# Editing a nanobody against the RRP5 S1 motif domain

The target is the S1 motif domain of the rRNA biogenesis protein RRP5 from Arabidopsis thaliana.

Target sequence: NSVVHGYVCNLIENGCFVRFLGRLTGFAPRSKAIDDPKADVSESFFVGQSVRANIVDVNQEKSRITLSLK

Starting nanobody, numbered sequentially along the chain: EVQLLESGGGEVQPGGSLRLSCAASGFTFPYIQTSWYRQAPGKQREWVSVIYKSGTQRYAESVKGRFTISRDNAKNTLYLQMSSLRAEDTAVYYCAKLAKYRHGGYKEYYNYWGQGTLVTVKP

Backbone model:
């Protein structure tokens, strides 16, 4: 049970950050966000975009939540 | 420095049309997408439309068929043509530009925001 709803809050070359549950932030690497390996993140997403994501991994040591948007 | 100046807002009757403009000046950064957002009283800011560097356009479902985003690269200006306006379109409209910033060999994207222009659709 790992489906969350959020919005894209920031973009980098390697993926996008998603804010969900009001205050949590996860990261969707481009490989888990875009099917086309040549596509640019900036041509696929925009800040404020509503997304549905799956939580793929939670790394408590690094305080990192990894998401998939596929 | 970088300035985004929205204009074209105003009061309009239901079913009417407005054309919003966003003039950009002071640019030294490459911009890779530009967009319109709006914020109605008491609501969160919501996305309306985007035009990517490629020229591809996308629209929120609530405005599809009624709004058209475009840009004039020679004038460094973004436009939003609004038609068939409804009361729920009443909001402050903001333009935003996503810019790529190089910092120590690392690239990040930042949104620059305008100050907004009010659109009021009267009963």
């Amino acid at each position: 049970n790992s489906v969350v709803h959020g919005y894209v809050c920031n973009l980098i070359e390697n993926g996008c950050f998603v804010r969900f549950l009001g205050r949590l932030t996860g990261f969707a690497p481009r490989s888990k966000a875009i099917d086309d390996p040549k596509a640019d993140v900036s041509e696929s997403f925009f800040v404020g975009q509503s997304v549905r994501a799956n939580i793929v991994d939670v790394n408590q040591e690094k305080s990192r939540i990894t998401l998939s948007l596929k | 420095e970088v300035q985004l100046l929205e204009s074209g807002g105003g009061e309009v009757q239901p079913g009417g049309s407005l054309r919003l403009s966003c003039a950009a000046s002071g640019f030294t950064f490459p911009y890779i997408q530009t967009s319109w957002y709006r914020q109605a009283p008491g609501k969160q800011r919501e996305w309306v439309s985007v035009i990517y560097k490629s020229g591809t356009q996308r629209y929120a479902e609530s405005v599809k068929g009624r709004f058209t985003i475009s840009r004039d690269n020679a004038k460094n200006t973004l436009y939003l043509q609004m038609s068939s306006l409804r009361a729920e379109d009443t909001a402050v409209y903001y333009c935003a530009k996503l810019a790529k910033y190089r910092h120590g060999g690392y690239k990040e994207y930042y949104n620059y925001w305008g100050q907004g222009t009010l659109v009021t659709v009267k009963p």

Every structure and binding outcome here is a computer prediction, not a laboratory measurement.

## CDR2 and CDR3 around target S42

Q: How does Y52->L/R58->D/Y106->L/Y109->L compare with the starting nanobody, our first baseline?

A: It probably underperforms. In the baseline, binder Y52 rests against target S42 and E43, while binder Y109 covers target L11, I12 and S42 and hydrogen-bonds to D40. Binder R58 only grazes the target, and Y106 makes no lasting contact. The variant cannot be placed reliably, and no single edit can be blamed.

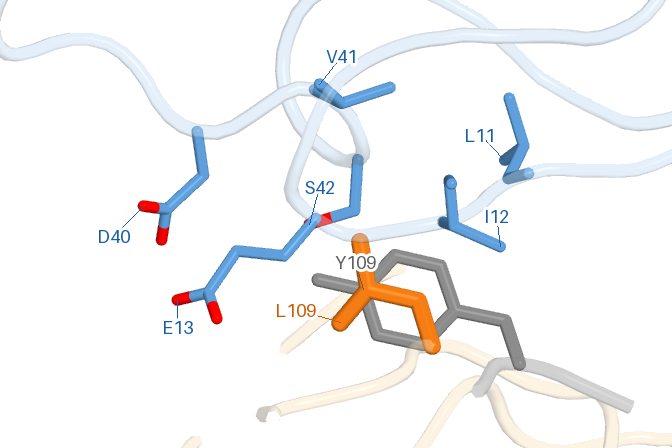
Y109->L beside target L11, I12, E13, D40, V41 and S42, with the old side chain gray, the new one orange and target residues blue. In every panel, a dashed line is a polar contact in that particular model; the description keeps to bonds found in a majority of the models.

Q: Which binds more tightly, the baseline or a variant with Y109->L alone?

A: The baseline is predicted to. Leucine cannot reproduce the tyrosine's hydrogen bond to target D40, and the variant has no dependable binding position. The ring, its hydroxyl or both seem to matter in this design.

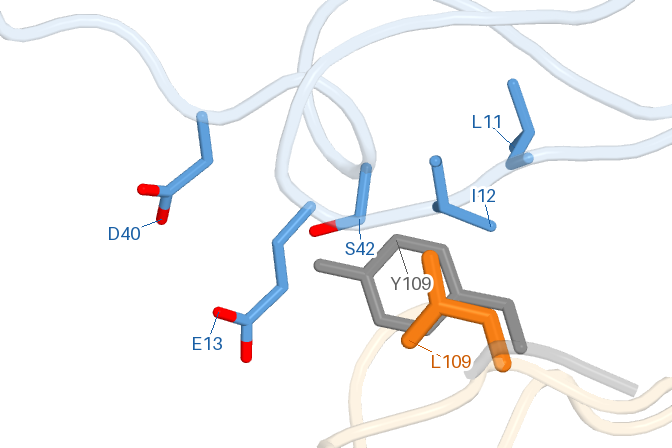
Y109->L beside target L11, I12, E13, D40 and S42.

Q: What does Y109->R do to affinity?

A: It lowers predicted affinity. Arginine might seem suited to the acidic target residues E13 and D40, but no convincing complex emerges. A flexible, charged chain may replace the ring poorly against target L11 and I12.

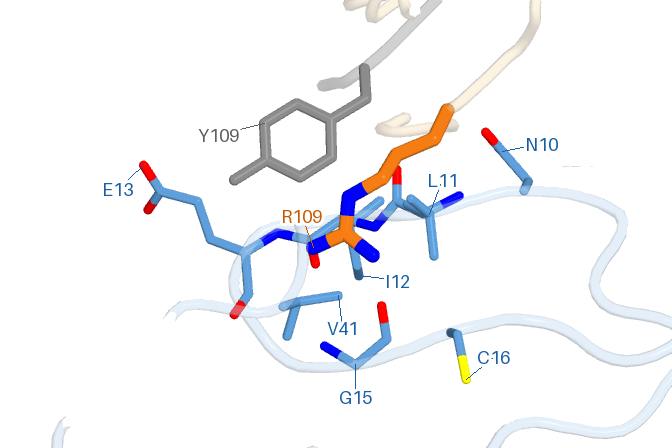
Y109->R, overlaid on the baseline pose, with target N10, L11, I12, E13, G15, C16 and V41.

Q: Does Y52->F strengthen the binder's hold?

A: Yes, predicted binding improves greatly, and this variant becomes the baseline. Binder F52 keeps the contacts with target S42 and E43 and adds S44. Elsewhere, binder L98 meets target L11 and S42, while binder I32 and N111 ease away from target S42 and V47, respectively. The edit removes only a hydroxyl, which may let the ring settle without burying an unpaired polar group.

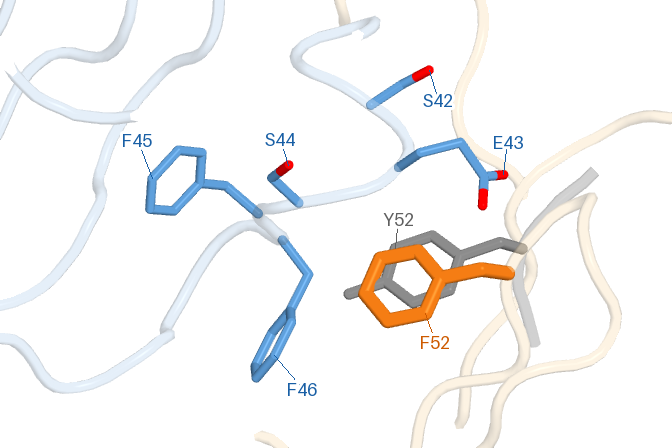
Y52->F beside target S42, E43, S44, F45 and F46.

## CDR1 and the surface around target L11

Q: Should Q33->Y go into the affinity-maturation round?

A: No; it is predicted to undermine binding severely. Binder Q33, in CDR1, hydrogen-bonds to the backbone of target S42 and F45 and leans against F46. A rigid, bulky tyrosine probably cannot reproduce the amide's geometry, though its placement is too uncertain to show this.

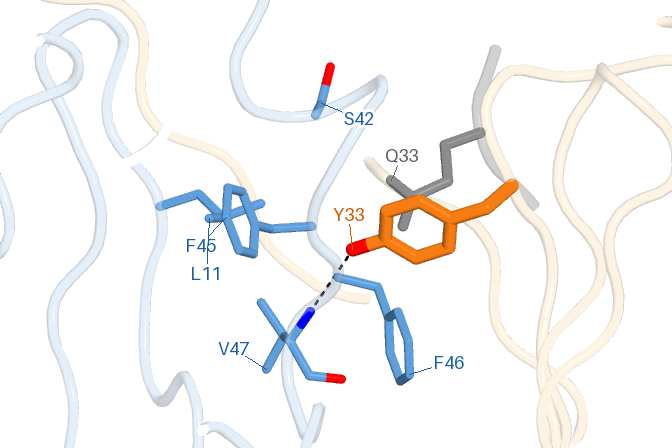
Q33->Y beside target L11, S42, F45, F46 and V47.

Q: How does S54->R/E108->S/Y109->I/N111->G fare against the baseline?

A: It probably underperforms by a wide margin. In the baseline, binder S54 hydrogen-bonds to target E43, binder E108 touches target I12, and binder N111 skims target V47. Binder Y109 has its original contacts plus a backbone hydrogen bond with target L11. With all of these edited and no trustworthy complex, the causes cannot be separated.

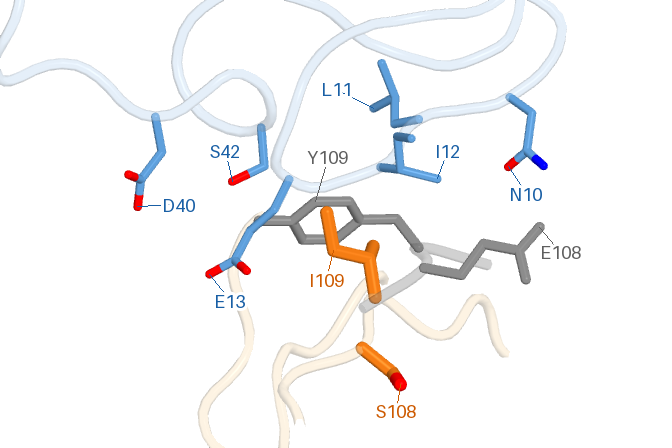
Y109->I/E108->S beside target N10, L11, I12, E13, D40 and S42.

Q: Between Y109->S and the baseline, which binds more tightly?

A: The baseline, by a large predicted margin. Serine keeps a hydroxyl but is probably too short to reach target D40 or cover L11 and I12 as tyrosine does. The variant finds no well-defined position on the target.

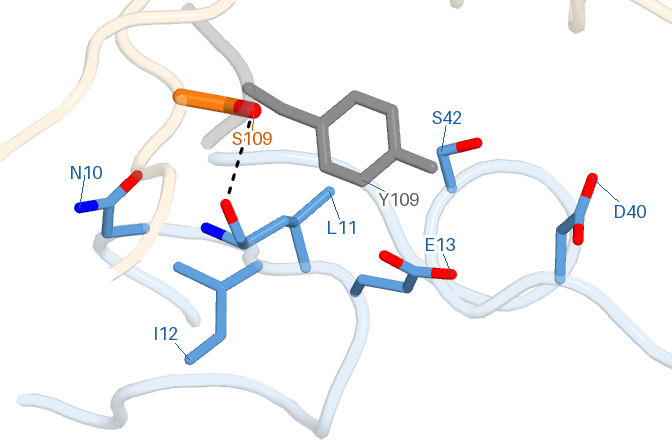
Y109->S beside target N10, L11, I12, E13, D40 and S42.

Q: What effect does I32->L have on affinity?

A: It raises predicted affinity, and the edit joins the baseline. In CDR1, binder L32 reaches target S42, where I32 has no stable contact. Binder Y109 gains target E13 and V41, although binder F52 loses target S44 and binder L98 loses target L11 and S42. Moving the side chain's branch point may allow a better overall fit.

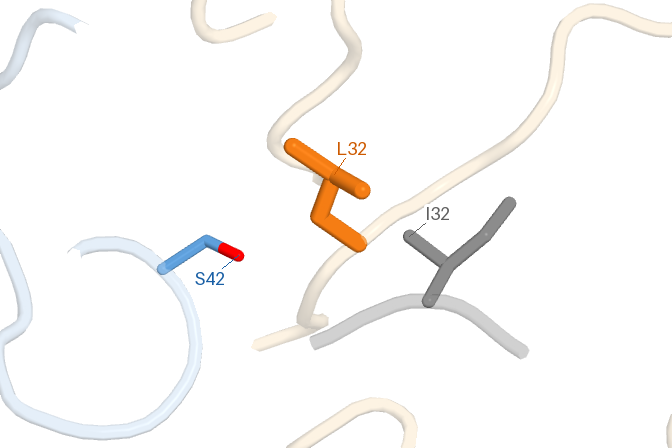
I32->L beside target S42.

## CDR3 along target L11 to E13

Q: With F52 and L32 in the binder, does Y109->L strengthen its hold?

A: No, predicted binding stays roughly where it is, so the baseline keeps tyrosine. Leucine retains target L11, I12 and E13 while giving up V41 and S42. In this baseline the tyrosine no longer hydrogen-bonds to target D40, which may explain why an edit that harms the starting design is now tolerated.

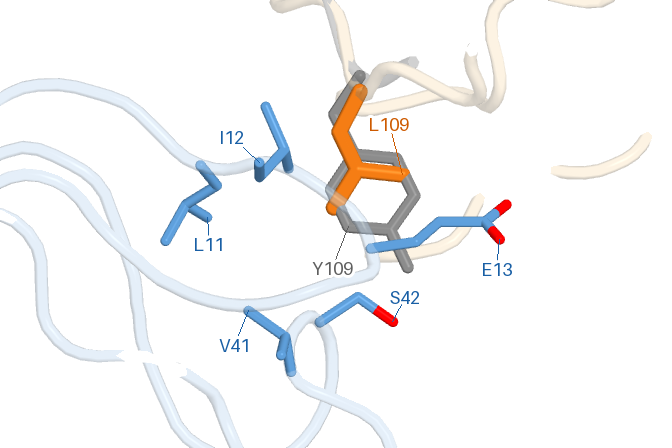
Y109->L beside target L11, I12, E13, V41 and S42.

Q: Does Y109->D belong in the affinity-maturation round?

A: No; computed binding falls sharply. Aspartate gives up the tyrosine's contacts and only brushes target N10. The binder shifts, and its L98 meets target L11. A short, negative side chain probably suits neither the hydrophobic L11 and I12 of the target nor its acidic E13.

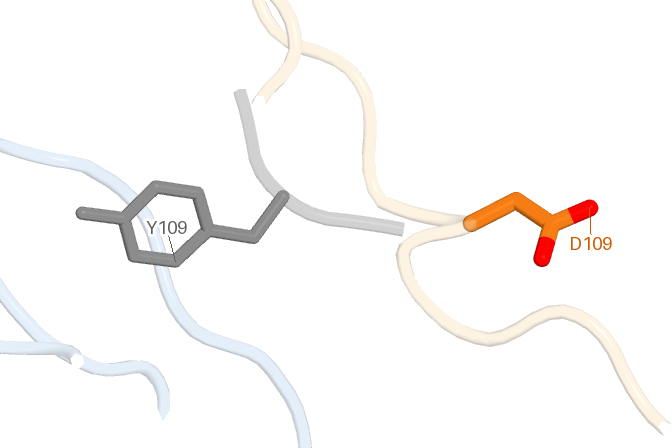
Y109->D, with the baseline binder overlaid on the variant's pose.

Q: How does L32->S/K107->F/Y109->L/N111->G measure up to the baseline?

A: It probably does far worse. The edits remove the binder leucine that meets target S42 and the lysine that forms a salt bridge with target E13; binder N111 has little contact to lose. No reliable complex is predicted. Since Y109->L alone is tolerated here, the other edits or their combination are the likelier cause.

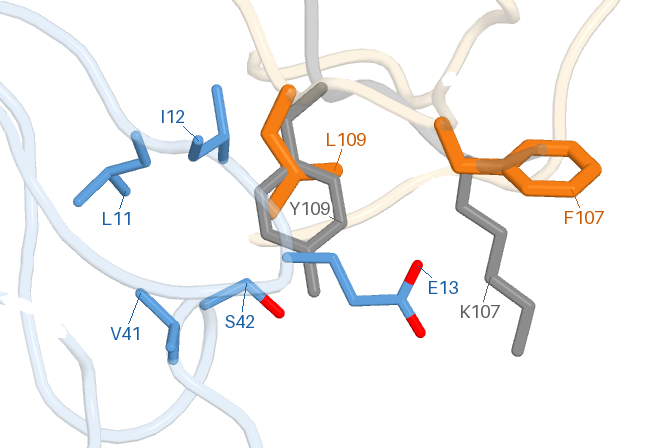
Y109->L/K107->F beside target L11, I12, E13, V41 and S42.

Q: Which holds the target more tightly, K100->R/R102->E/Y109->L/N111->L or the baseline?

A: The variant is predicted to, and it becomes the baseline. Binder R100 forms salt bridges with target E13 and D40, where K100 has no steady contact in the preceding design. Binder L111 settles against target V47, which asparagine only skims, and binder L109 covers target L11, I12 and E13. Binder position 102 stays free of the target.

Binder L98 also regains target S42, and binder E108 hydrogen-bonds to the backbone of target E13. Better charge pairing and hydrophobic contact plausibly both help, but neither is isolated.

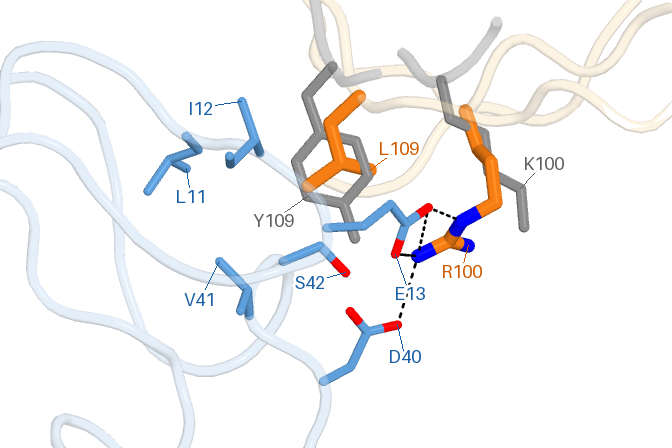
Y109->L/K100->R beside target L11, I12, E13, D40, V41 and S42.

Q: What does L109->W do to affinity?

A: It lowers modelled affinity. Tryptophan keeps leucine's contacts and adds target V41 and S42. However, binder R100 loses its salt bridge to target D40, and binder E108 its hydrogen bond to target E13. The large ring may gain surface at the expense of its neighbors' polar interactions.

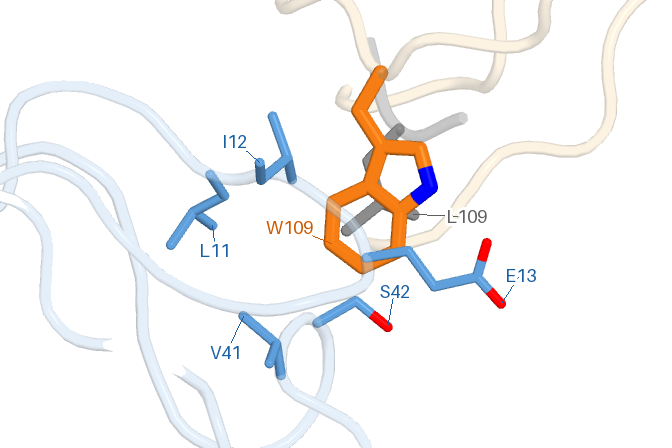
L109->W beside target L11, I12, E13, V41 and S42.

## Backbone contacts and the surrounding loops

Q: Does Y31->I/Q33->N/E108->V/Y110->I tighten the binder's grip?

A: No, predicted binding gets much weaker. The shorter binder N33 still bonds to the backbone of target S42 but misses F45 and F46. Binder V108 loses glutamate's contacts with target I12 and E13, while binder positions 31 and 110 make no stable contact before or after. The links from binder L98 to target S42 and binder R100 to target D40 also disappear. Positions 33 and 108 are the likeliest causes, though neither edit is tested alone.

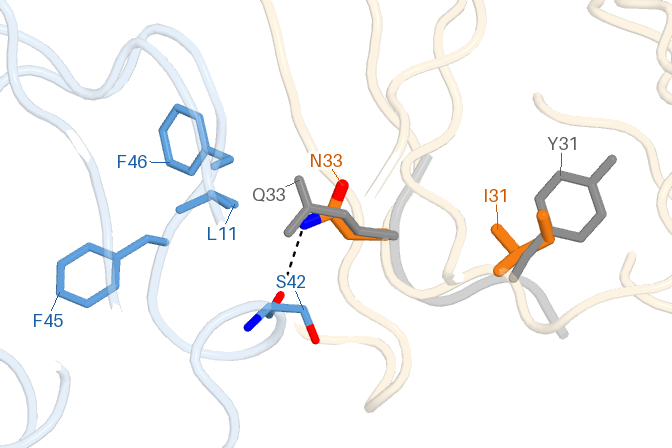
Q33->N/Y31->I with target L11, S42, F45 and F46.

Q: Should K53->R/H103->I/K107->R/E108->P be taken into affinity maturation?

A: No; it is expected to weaken binding. Binder R53 preserves the backbone hydrogen bond to target E43, binder position 103 remains unengaged, and binder R107 meets target E13 more fully than lysine does. However, binder P108 loses target I12 and E13, binder L98 leaves target S42, and binder R100 drops its salt bridge to target D40. Proline may distort CDR3, but this variant cannot establish that.

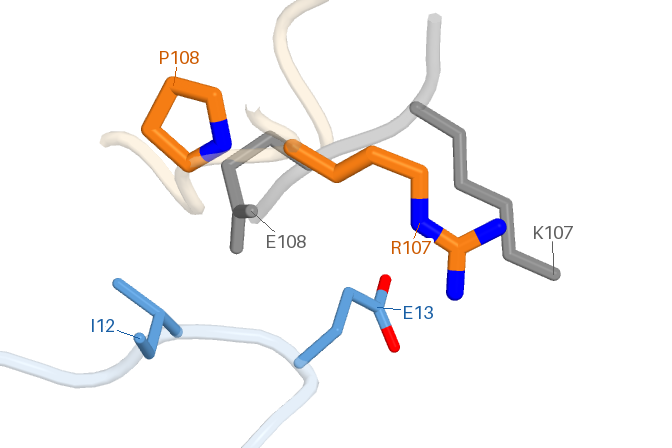
E108->P/K107->R beside target I12 and E13.

Q: How does Y31->I alone compare with the baseline?

A: It probably matches the baseline and is not carried forward. Neither side chain at this CDR1 position engages the target steadily. The salt bridge from binder R100 to target D40 disappears here too, so its loss alone is unlikely to explain the earlier setbacks.

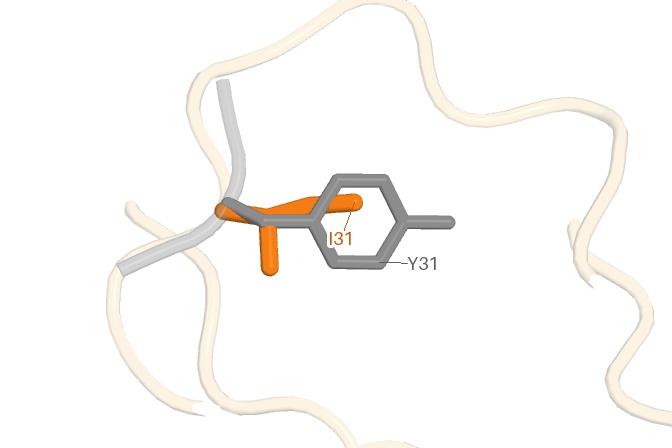
Y31->I, with no target residue near enough to draw.

Q: Which binds more tightly, L32->R/Q33->M/V50->L/F52->L or the baseline?

A: The baseline is predicted to, by far. In it, binder L32 touches target S42, binder F52 meets target S42 and E43, and binder Q33 and V50 lie against target F46. Methionine cannot supply glutamine's hydrogen bonds to the target backbone, and the other edits alter shape or charge. The variant's placement is too uncertain to tell which matters most.

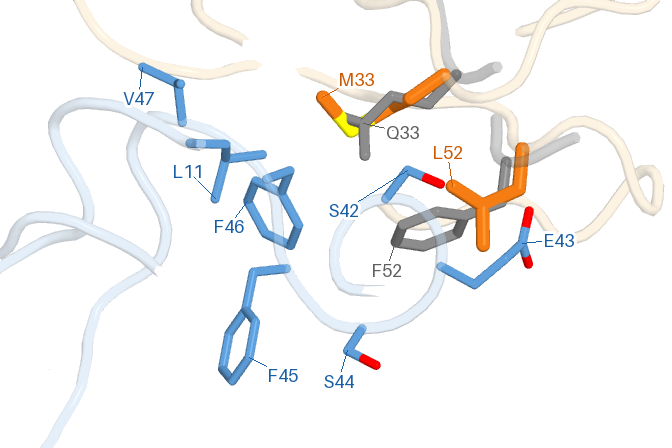
Q33->M/F52->L, overlaid on the baseline pose, with target L11 and S42 through V47.

## What this target wants from a binder

The best design carries I32->L/Y52->F/K100->R/R102->E/Y109->L/N111->L and is predicted to bind far better than the starting nanobody, with a confidently modelled interface.

Final sequence: EVQLLESGGGEVQPGGSLRLSCAASGFTFPYLQTSWYRQAPGKQREWVSVIFKSGTQRYAESVKGRFTISRDNAKNTLYLQMSSLRAEDTAVYYCAKLARYEHGGYKELYLYWGQGTLVTVKP

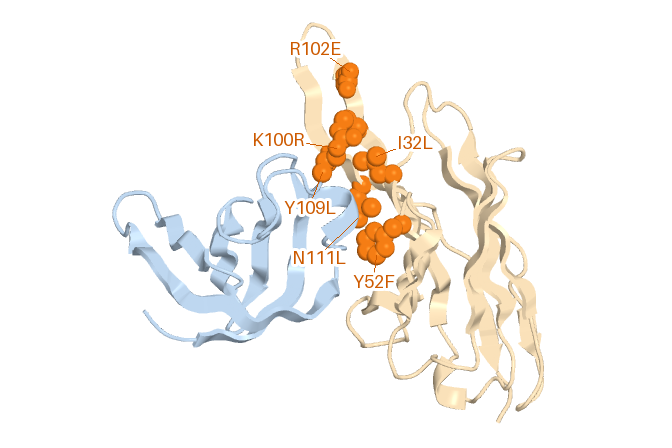
The whole final complex, with the target pale blue, the binder pale orange and side chains that differ from the start as orange spheres.

Along target S42 to V47, the predictions favor binder F52 over tyrosine and L32 over isoleucine, each supported by a single edit. They also favor keeping binder Q33, whose amide reaches the target backbone; every variant that replaces it fares far worse. Binder W47 and V50 meet target F46, binder Y37 bonds to the backbone of target V47, and binder K53 and S54 bond to target E43, although none is tested individually.

Against target L11 and I12, the predictions favor leucine or tyrosine at binder position 109, with leucine tolerated only in designs that already carry F52 and L32. Binder R100 facing the target's acidic E13 and D40, and binder L111 against target V47, are favored as part of a group. Binder E108, which meets target I12 and E13, seems worth keeping, again on combined edits only.

The predictions argue against serine, charged residues or tryptophan at binder position 109, and against judging a side chain by its own contacts without checking what its neighbors lose.